# Side-chain substitutions in a minibinder against a Chloroflexota GAF domain-containing protein

The starting design is an 88-residue minibinder that lies against a GAF domain-containing protein from Chloroflexota. All structures and effects on binding described here are a prediction model's estimates, not measurements.

Target sequence: MTTSNLFPAIIEASAFRNHDEYAWQKKDLQQVFDYCTEAAIAILGGEAWVVRRVEDCGPDEPTEPRHNLDPQRRNKGSVLGRSASHVIYGILPFRDGQTGVFSWNCQPRQNDQSWQEYAGVTVADTARIIEKSALESEVIEEHSAHVYYNLVFEYEDEASSEA

Starting design: MKEVEKLLKKIAKEHPYDSGDGVFVVYVSDEQEEIAEKYAKELIKLMKKEGITPKQLKKINRRDFGPDNNHGFLFLLIQFVVSYFDIE

In silico complex, binder last:
Amino acid sequence: MTTSNLFPAIIEASAFRNHDEYAWQKKDLQQVFDYCTEAAIAILGGEAWVVRRVEDCGPDEPTEPRHNLDPQRRNKGSVLGRSASHVIYGILPFRDGQTGVFSWNCQPRQNDQSWQEYAGVTVADTARIIEKSALESEVIEEHSAHVYYNLVFEYEDEASSEA
Amino acid sequence: MKEVEKLLKKIAKEHPYDSGDGVFVVYVSDEQEEIAEKYAKELIKLMKKEGITPKQLKKINRRDFGPDNNHGFLFLLIQFVVSYFDIE
């Protein structure tokens, strides 16, 4: 049982990947939603990230999790992680000067839903939530910073073994 | 894991937040930041004692605190846990 990836290569190639977590820009999400619907993959919930290239960060901006502890840098808790080239921020800078977290939980499976129906509902709800939020118009996206949507997936096999 | 879930439920009850529709932006105020940082440090200690990872904590939140009992403060709290956990 080691023969397939979770997603087709074209979908993975459009993702920003942090270890075993995936995130996509809004423009790339429709292919993810179509695949999840067809493969009956449920979305438990998700959150927004701002992903920025390290080289575009200023000298006073936090770029590592340990910077979260420095009161002079402020943005406590903002850095979720990084790679050699990119920083992931979970606390979002809004254009109105506020900072915040964008996150959601999908409805749990109802007793009378098949897994395929449940998965389809979670995908549809996620799509509606992301479209309604309009985060790209509300969040500062400067110098290669972009909003990405991290999604938490579940397969029927995993849910069945835990039930 | 049970003690971590118990602490999360206690925190959620003490800091309720109206999220509507299960979708929300939790704006960070100085007061919420101080409270979240304090609880995150407490939670990390318990997680390390019980062998619970930040990924496991995120999944507990998504499964156990669904949109009908959506506690927006927990999203901020978990952000602090994720940010601080790996630097200890």
């Amino acid at each position: 049982m080691t023969t397939s990836n979770l997603f087709p290569a074209i979908i993975e190639a459009s993702a920003f990947r942090n270890h075993d977590e995936y995130a996509w820009q809004k423009k790339d999400l429709q292919q993810v939603f179509d695949y999840c619907t067809e493969a009956a993959i449920a979305i438990l919930g998700g959150e927004a990230w701002v992903v920025r290239r390290v080289e575009d960060c200023g000298p006073d901006e936090p770029t590592e999790p340990r910077h979260n502890l420095d009161p002079q840098r402020r943005n406590k808790g903002s850095v979720l992680g990084r790679s050699a080239s990119h920083v992931i921020y979970g606390i979002l800078p809004f254009r109105d000067g506020q900072t915040g977290v964008f996150s959601w939980n999908c409805q749990p499976r109802q007793n009378d839903q098949s897994w395929q129906e449940y998965a389809g509902v979670t995908v549809a709800d996620t799509a509606r939530i992301i479209e309604k939020s309009a985060l790209e118009s509300e969040v500062i996206e400067e110098h290669s910073a972009h909003v990405y949507y991290n999604l938490v997936f579940e397969y029927e096999d995993e849910a069945s073994s835990e039930a | 894991m049970k003690e971590v879930e118990k602490l999360l439920k206690k925190i959620a009850k003490e800091h309720p937040y109206d999220s509507g529709d299960g979708v929300f932006v939790v704006y960070v105020s100085d007061e919420q930041e101080e409270i979240a940082e304090k609880y995150a440090k407490e939670l990390i200690k318990l997680m390390k004692k019980e062998g619970i990872t930040p990924k496991q904590l995120k999944k507990i939140n998504r499964r156990d605190f669904g949109p009908d009992n959506n506690h927006g403060f927990l999203f901020l709290l978990i952000q602090f846990v994720v940010s601080y956990f790996d630097i200890e």

The binder's strand 1 pairs with the target backbone at V101. Helix 3 presents basic side chains to the target's acidic D20, E21, E47 and E154, while helix 4 rests against target residues including L69, L80 and S103. Each variant is compared with the parent sequence, meaning the best design so far. All substitutions are in the binder.

## 1. K58→E, K59→N and R62→I

Binding after K58→E, K59→N and R62→I is predicted to be far weaker. In the parent, these helix 3 residues work side by side. K58 forms salt bridges with target E21 and E47, K59 touches target L44, and R62 bridges to target E47 while hydrogen-bonding to G46, S103, W104 and N105. The variant cannot be placed reliably on the target. Removing positive charge and adding an acid beside an acidic patch is a plausible cause, although no single substitution can be blamed.

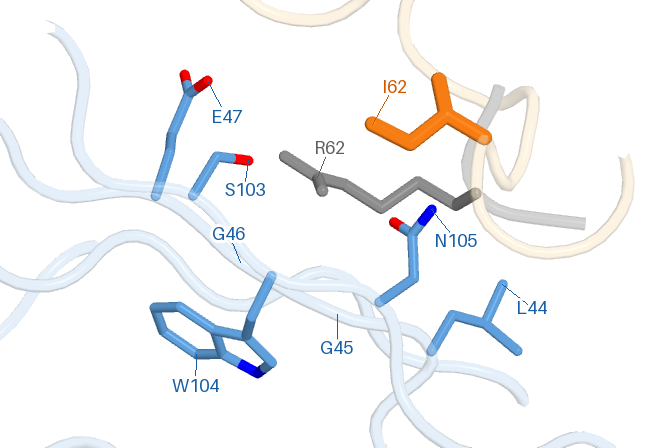
R62→I, with the variant laid onto the earlier design's pose, showing the old side chain in gray, the new in orange, and target L44–E47 and S103–N105 in blue. The close-ups each come from a single predicted structure, whose polar contacts are dashed; the text goes by what most predictions agree on, which may be fewer bonds.

## 2. V25→I and I87→E

The V25→I, I87→E variant is expected to keep the parent's affinity. On strand 1, isoleucine meets target F94 just as valine does. Near the binder's C-terminus, glutamate gives up the isoleucine's contact with target P65 and only grazes R66, suggesting that this end contributes little. The parent is retained.

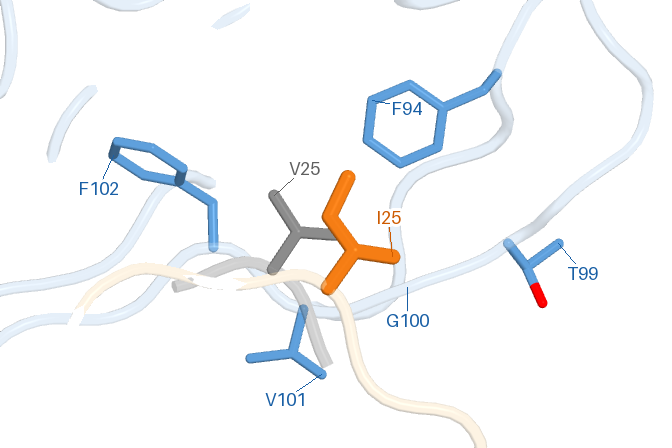
V25→I beside target F94 and T99–F102.

## 3. D21→A

With D21→A, binding holds steady in the model. Neither side chain at this loop position makes a persistent target contact, which probably explains the indifference. Elsewhere, binder L76 gains contact with target I91 and binder Q79 loses target L80. The substitution is not kept.

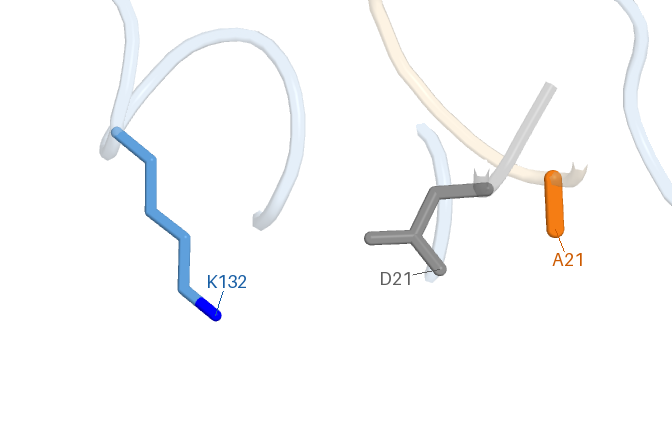
D21→A near target K132.

## 4. F75→M

Predicted binding after F75→M is about the same. The helix 4 phenylalanine lies against target S103 and N105, whereas methionine reaches only S103. A flexible hydrophobic side chain appears to be an adequate replacement for the ring, but the parent keeps F75.

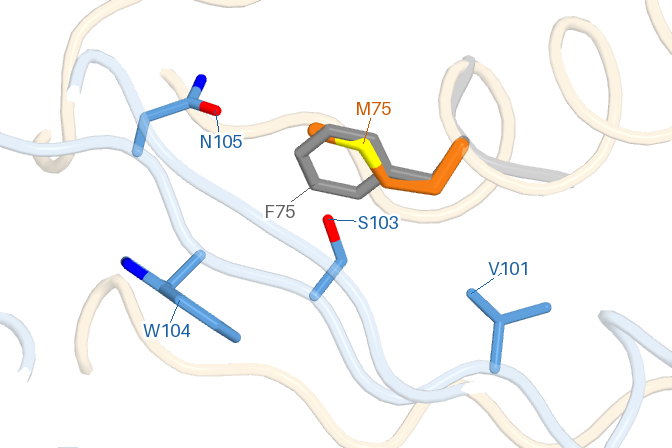
F75→M beside target V101 and S103–N105.

## 5. V25→F

The V25→F variant should, by prediction, match the parent's affinity. The larger side chain exchanges target F94 for L135, and binder Q79 loses target L80. Together with the isoleucine variant, this suggests that position 25 accepts hydrophobic residues of several sizes without rewarding bulk. V25 stays.

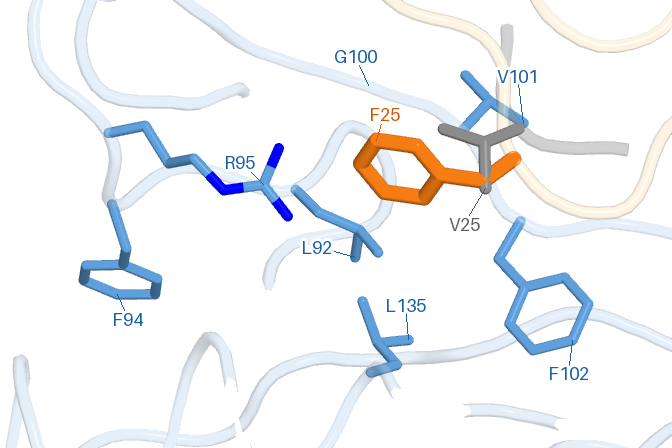
V25→F among target F94, F102 and L135.

## 6. K55→L and Q79→M

With K55→L and Q79→M, modelled binding rises. On helix 3, a salt bridge to target D20 gives way to leucine packing against D20 and E21. On helix 4, methionine contacts target R74 and S78, where glutamine touched L80 and G90. Binder K59 also gains target V152. Nonpolar side chains cost less to remove from water, which may outweigh the lost salt bridge, though the two contributions cannot be separated. Both substitutions enter the parent sequence.

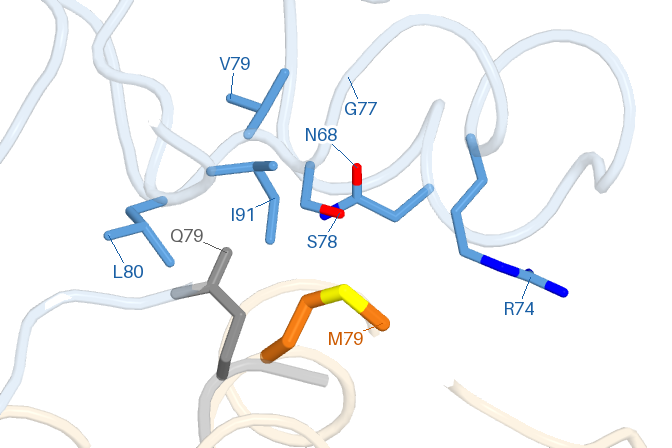
Q79→M among target R74, S78, L80 and I91.

## 7. Y27→G, K59→L and R62→V

Binding after Y27→G, K59→L and R62→V is computed to be weaker. Glycine on strand 1 loses the tyrosine's hydrogen bond to target Q98. L59 forfeits the lysine's salt bridge to target E158 and only brushes V152. V62 still touches target L44 and V152, but its short, nonpolar side chain cannot reproduce the arginine's hydrogen bonds or its bridge to E47. Any of these losses could matter, and the variant is set aside.

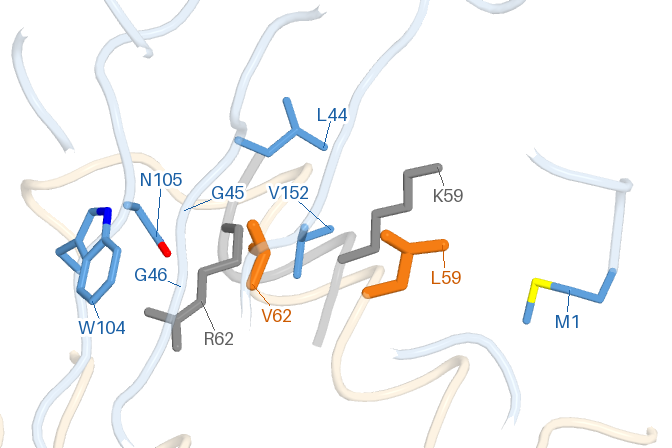
R62→V and K59→L near target L44–G46, W104, N105 and V152.

## 8. S83→Y

The S83→Y variant is predicted to lose affinity. Serine on helix 4 hydrogen-bonds to target N68 and the backbone of P65. Tyrosine lies against target P65, R66 and L69 but makes neither bond. The wider nonpolar contact apparently fails to replace a small, well-placed hydroxyl, so S83 remains.

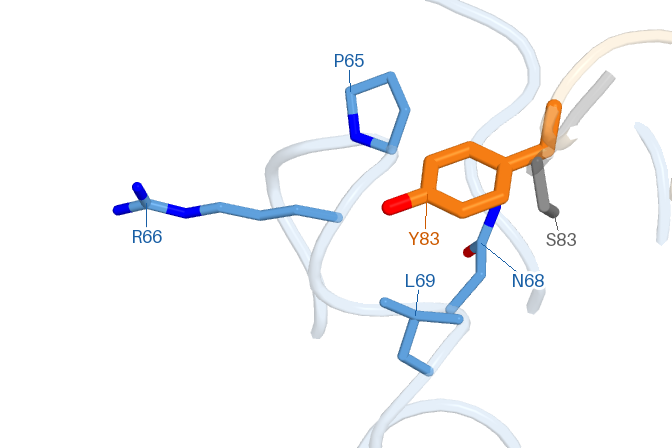
S83→Y beside target P65, R66, N68 and L69.

## 9. R62→Q, P67→D and F75→L

With R62→Q, P67→D and F75→L, binding drops in the model. Glutamine keeps a hydrogen bond to target N105 but loses the arginine's other polar interactions. In the following loop, D67 touches target P108 instead of C106 and Q107. L75 meets only target S103, whereas in this parent F75 lies against L80, G90, I91 and V101. The salt bridge from binder E33 to target R74 also disappears. The cost may be spread across these sites, and the parent is unchanged.

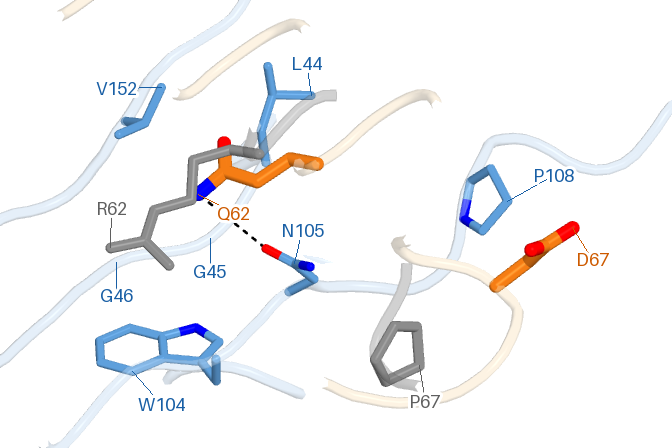
R62→Q and P67→D near target L44–G46, N105 and P108.

## 10. E33→K

Binding after E33→K is predicted to be stronger. This helix 2 charge reversal removes a salt bridge with target R74. The lysine instead hydrogen-bonds to the R74 backbone and to target T99, and lies against I91. Its length and terminal amine seem to suit this site better than an acid does. Meanwhile, binder F24 settles against target F102, W104 and I129 as binder V23 leaves F102, which may also help. K33 is carried forward.

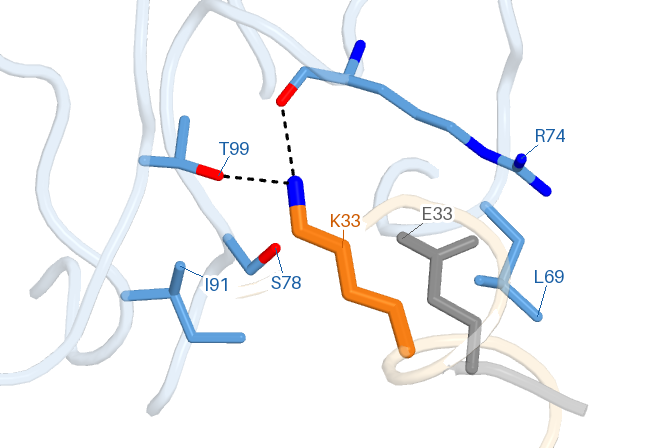
E33→K among target R74, I91 and T99.

## 11. V23→P and G66→P

The V23→P, G66→P variant is expected to retain the parent's affinity. Loop position 23 has no lasting target contact with either residue. At loop position 66, proline, which lacks an amide hydrogen, loses the glycine's backbone hydrogen bond to target N105 and touches P108 instead. Binder S83 gains a backbone bond with target L80. These changes may offset one another, and neither proline is adopted.

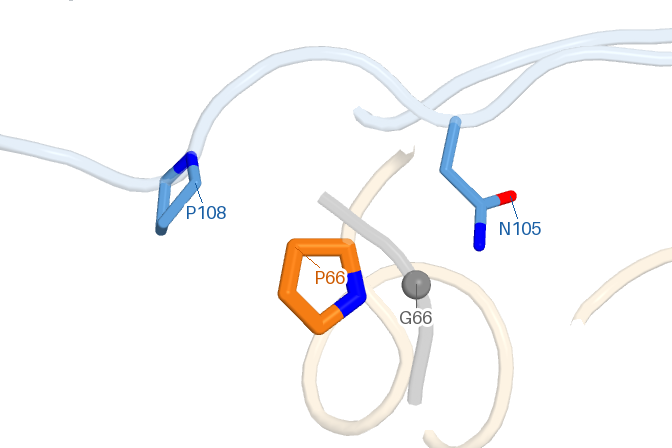
G66→P beside target N105 and P108.

## 12. V26→Y, N61→F and F85→Y

With V26→Y, N61→F and F85→Y, predicted binding rises. Y26 preserves the backbone pairing with target V101, though not the valine's packing there. On helix 3, F61 rests against target N105, which asparagine only skimmed. Position 85 stays clear of the target, while nearby binder D86 gains a hydrogen bond to target H19 and binder I87 meets target P65. The new aromatic contact is a possible source of the gain, but it is not tested alone. All three substitutions join the parent sequence.

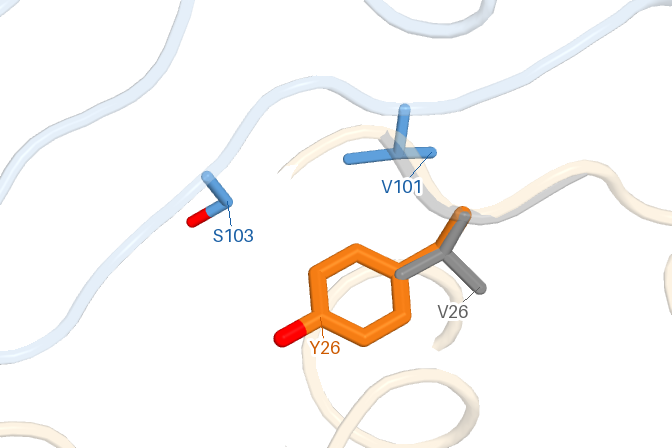
V26→Y beside target V101 and S103.

## 13. F61→Q, R62→K and L76→E

Binding after F61→Q, R62→K and L76→E is modelled as far weaker. Q61 scarcely reaches target N105. K62 keeps the arginine's packing and hydrogen bonds but loses the salt bridge to target E47. On helix 4, E76 abandons the leucine's hydrophobic contact with target I91. The binder shifts, and its F24 loses target W104, I129 and a backbone bond to S103. A charge facing hydrophobic surface could drive this disruption, as could the helix 3 changes. The parent stands.

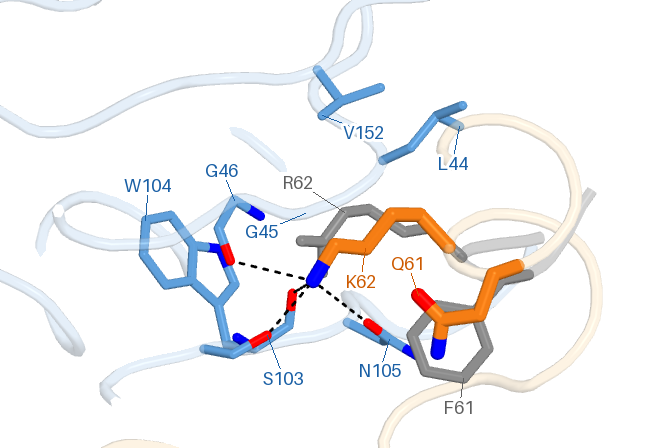
R62→K and F61→Q near target L44–G46, S103–N105 and V152.

## 14. T53→Y and S83→L

The T53→Y, S83→L variant is computed to lose affinity. Loop position 53 makes no stable target contact before or after. Leucine at 83 touches target S78, V79, L80 and I91, but the serine's hydrogen bonds to N68, V79 and L80 vanish. Binder D30 also loses its salt bridge to target R74, while binder E37 gains one. The result agrees with S83→Y in suggesting a preference for a small polar residue, although T53→Y may contribute. Neither is kept.

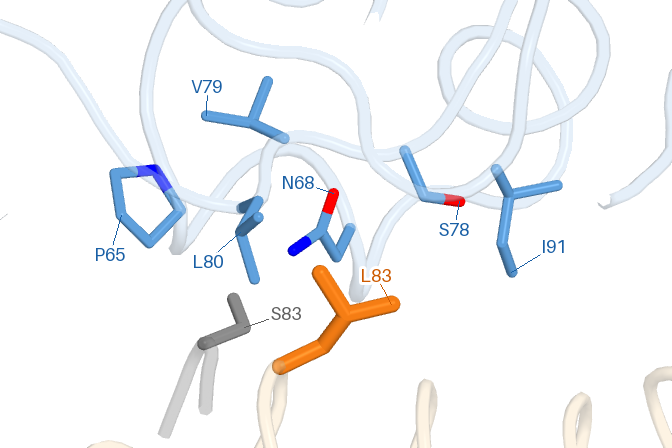
S83→L among target N68, S78–L80 and I91.

## 15. Q56→E

With Q56→E, modelled binding holds steady. This helix 3 position makes no consistent target contact as either amide or acid, so the added charge probably goes largely unfelt. Binder I87 loses target P65 without evident cost. Q56 is retained.

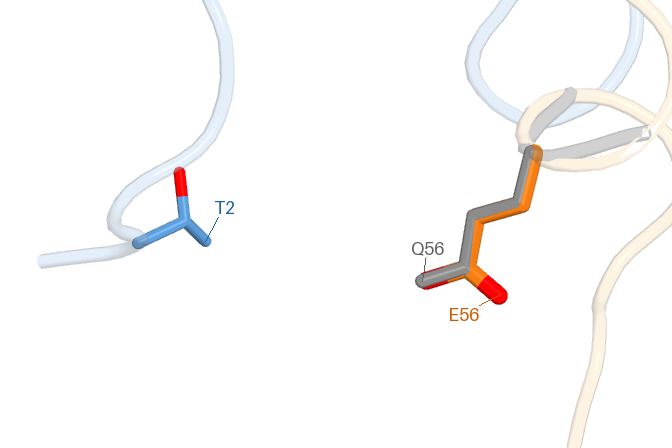
Q56→E near target T2.

## 16. R63→M

Predicted binding after R63→M is essentially unchanged. Methionine trades the helix 3 arginine's salt bridge with target E154 for contact with L44. Binder K59 takes over the bridge to E154, which may compensate, although it loses target V152 and binder D86 loses its bond to target H19. The parent keeps R63.

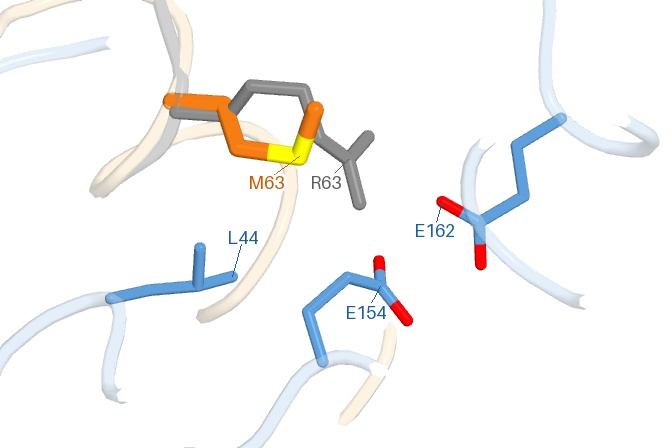
R63→M among target L44, E154 and E162.

## The best design and what the target favors

The best design is variant 12, which carries V26→Y, E33→K, K55→L, N61→F, Q79→M and F85→Y. It is predicted to bind far better than the starting design, with a confidently modelled interface.

Final design: MKEVEKLLKKIAKEHPYDSGDGVFVYYVSDEQKEIAEKYAKELIKLMKKEGITPLQLKKIFRRDFGPDNNHGFLFLLIMFVVSYYDIE

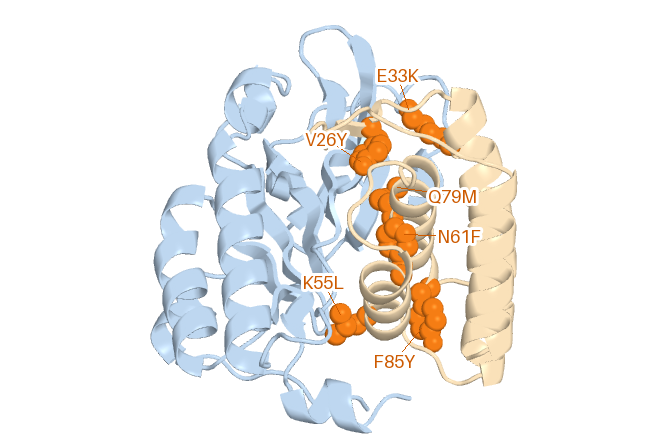
The final complex, with the target pale blue, the binder pale orange and side chains that differ from the start as orange spheres.

The predictions favor a basic face on helix 3, with K58 and K59 meeting the target's acids and R62 joining target E47 to the hydrogen-bonding groups around G46 and S103–N105. Every variant replacing R62 fares worse, although each also carries other substitutions. Binder residues 24, 26 and 28 should preserve backbone pairing with target S103, V101 and T99, and position 33 favors lysine over glutamate.

Around these polar anchors, the model favors hydrophobic side chains: F24 against target F102, W104 and I129, L55 beside D20 and E21, F61 and F75 at N105, and L76 and M79 at I91. Support for L55, F61 and M79 comes from combined substitutions. Position 83 appears to need a small hydrogen-bonding residue such as serine, whereas positions 21, 23, 25, 56, 63, 66 and 87 tolerate the replacements tried. The predictions argue against bulk at 83 and, less certainly, against acids at 58 or 76 and any replacement of R62.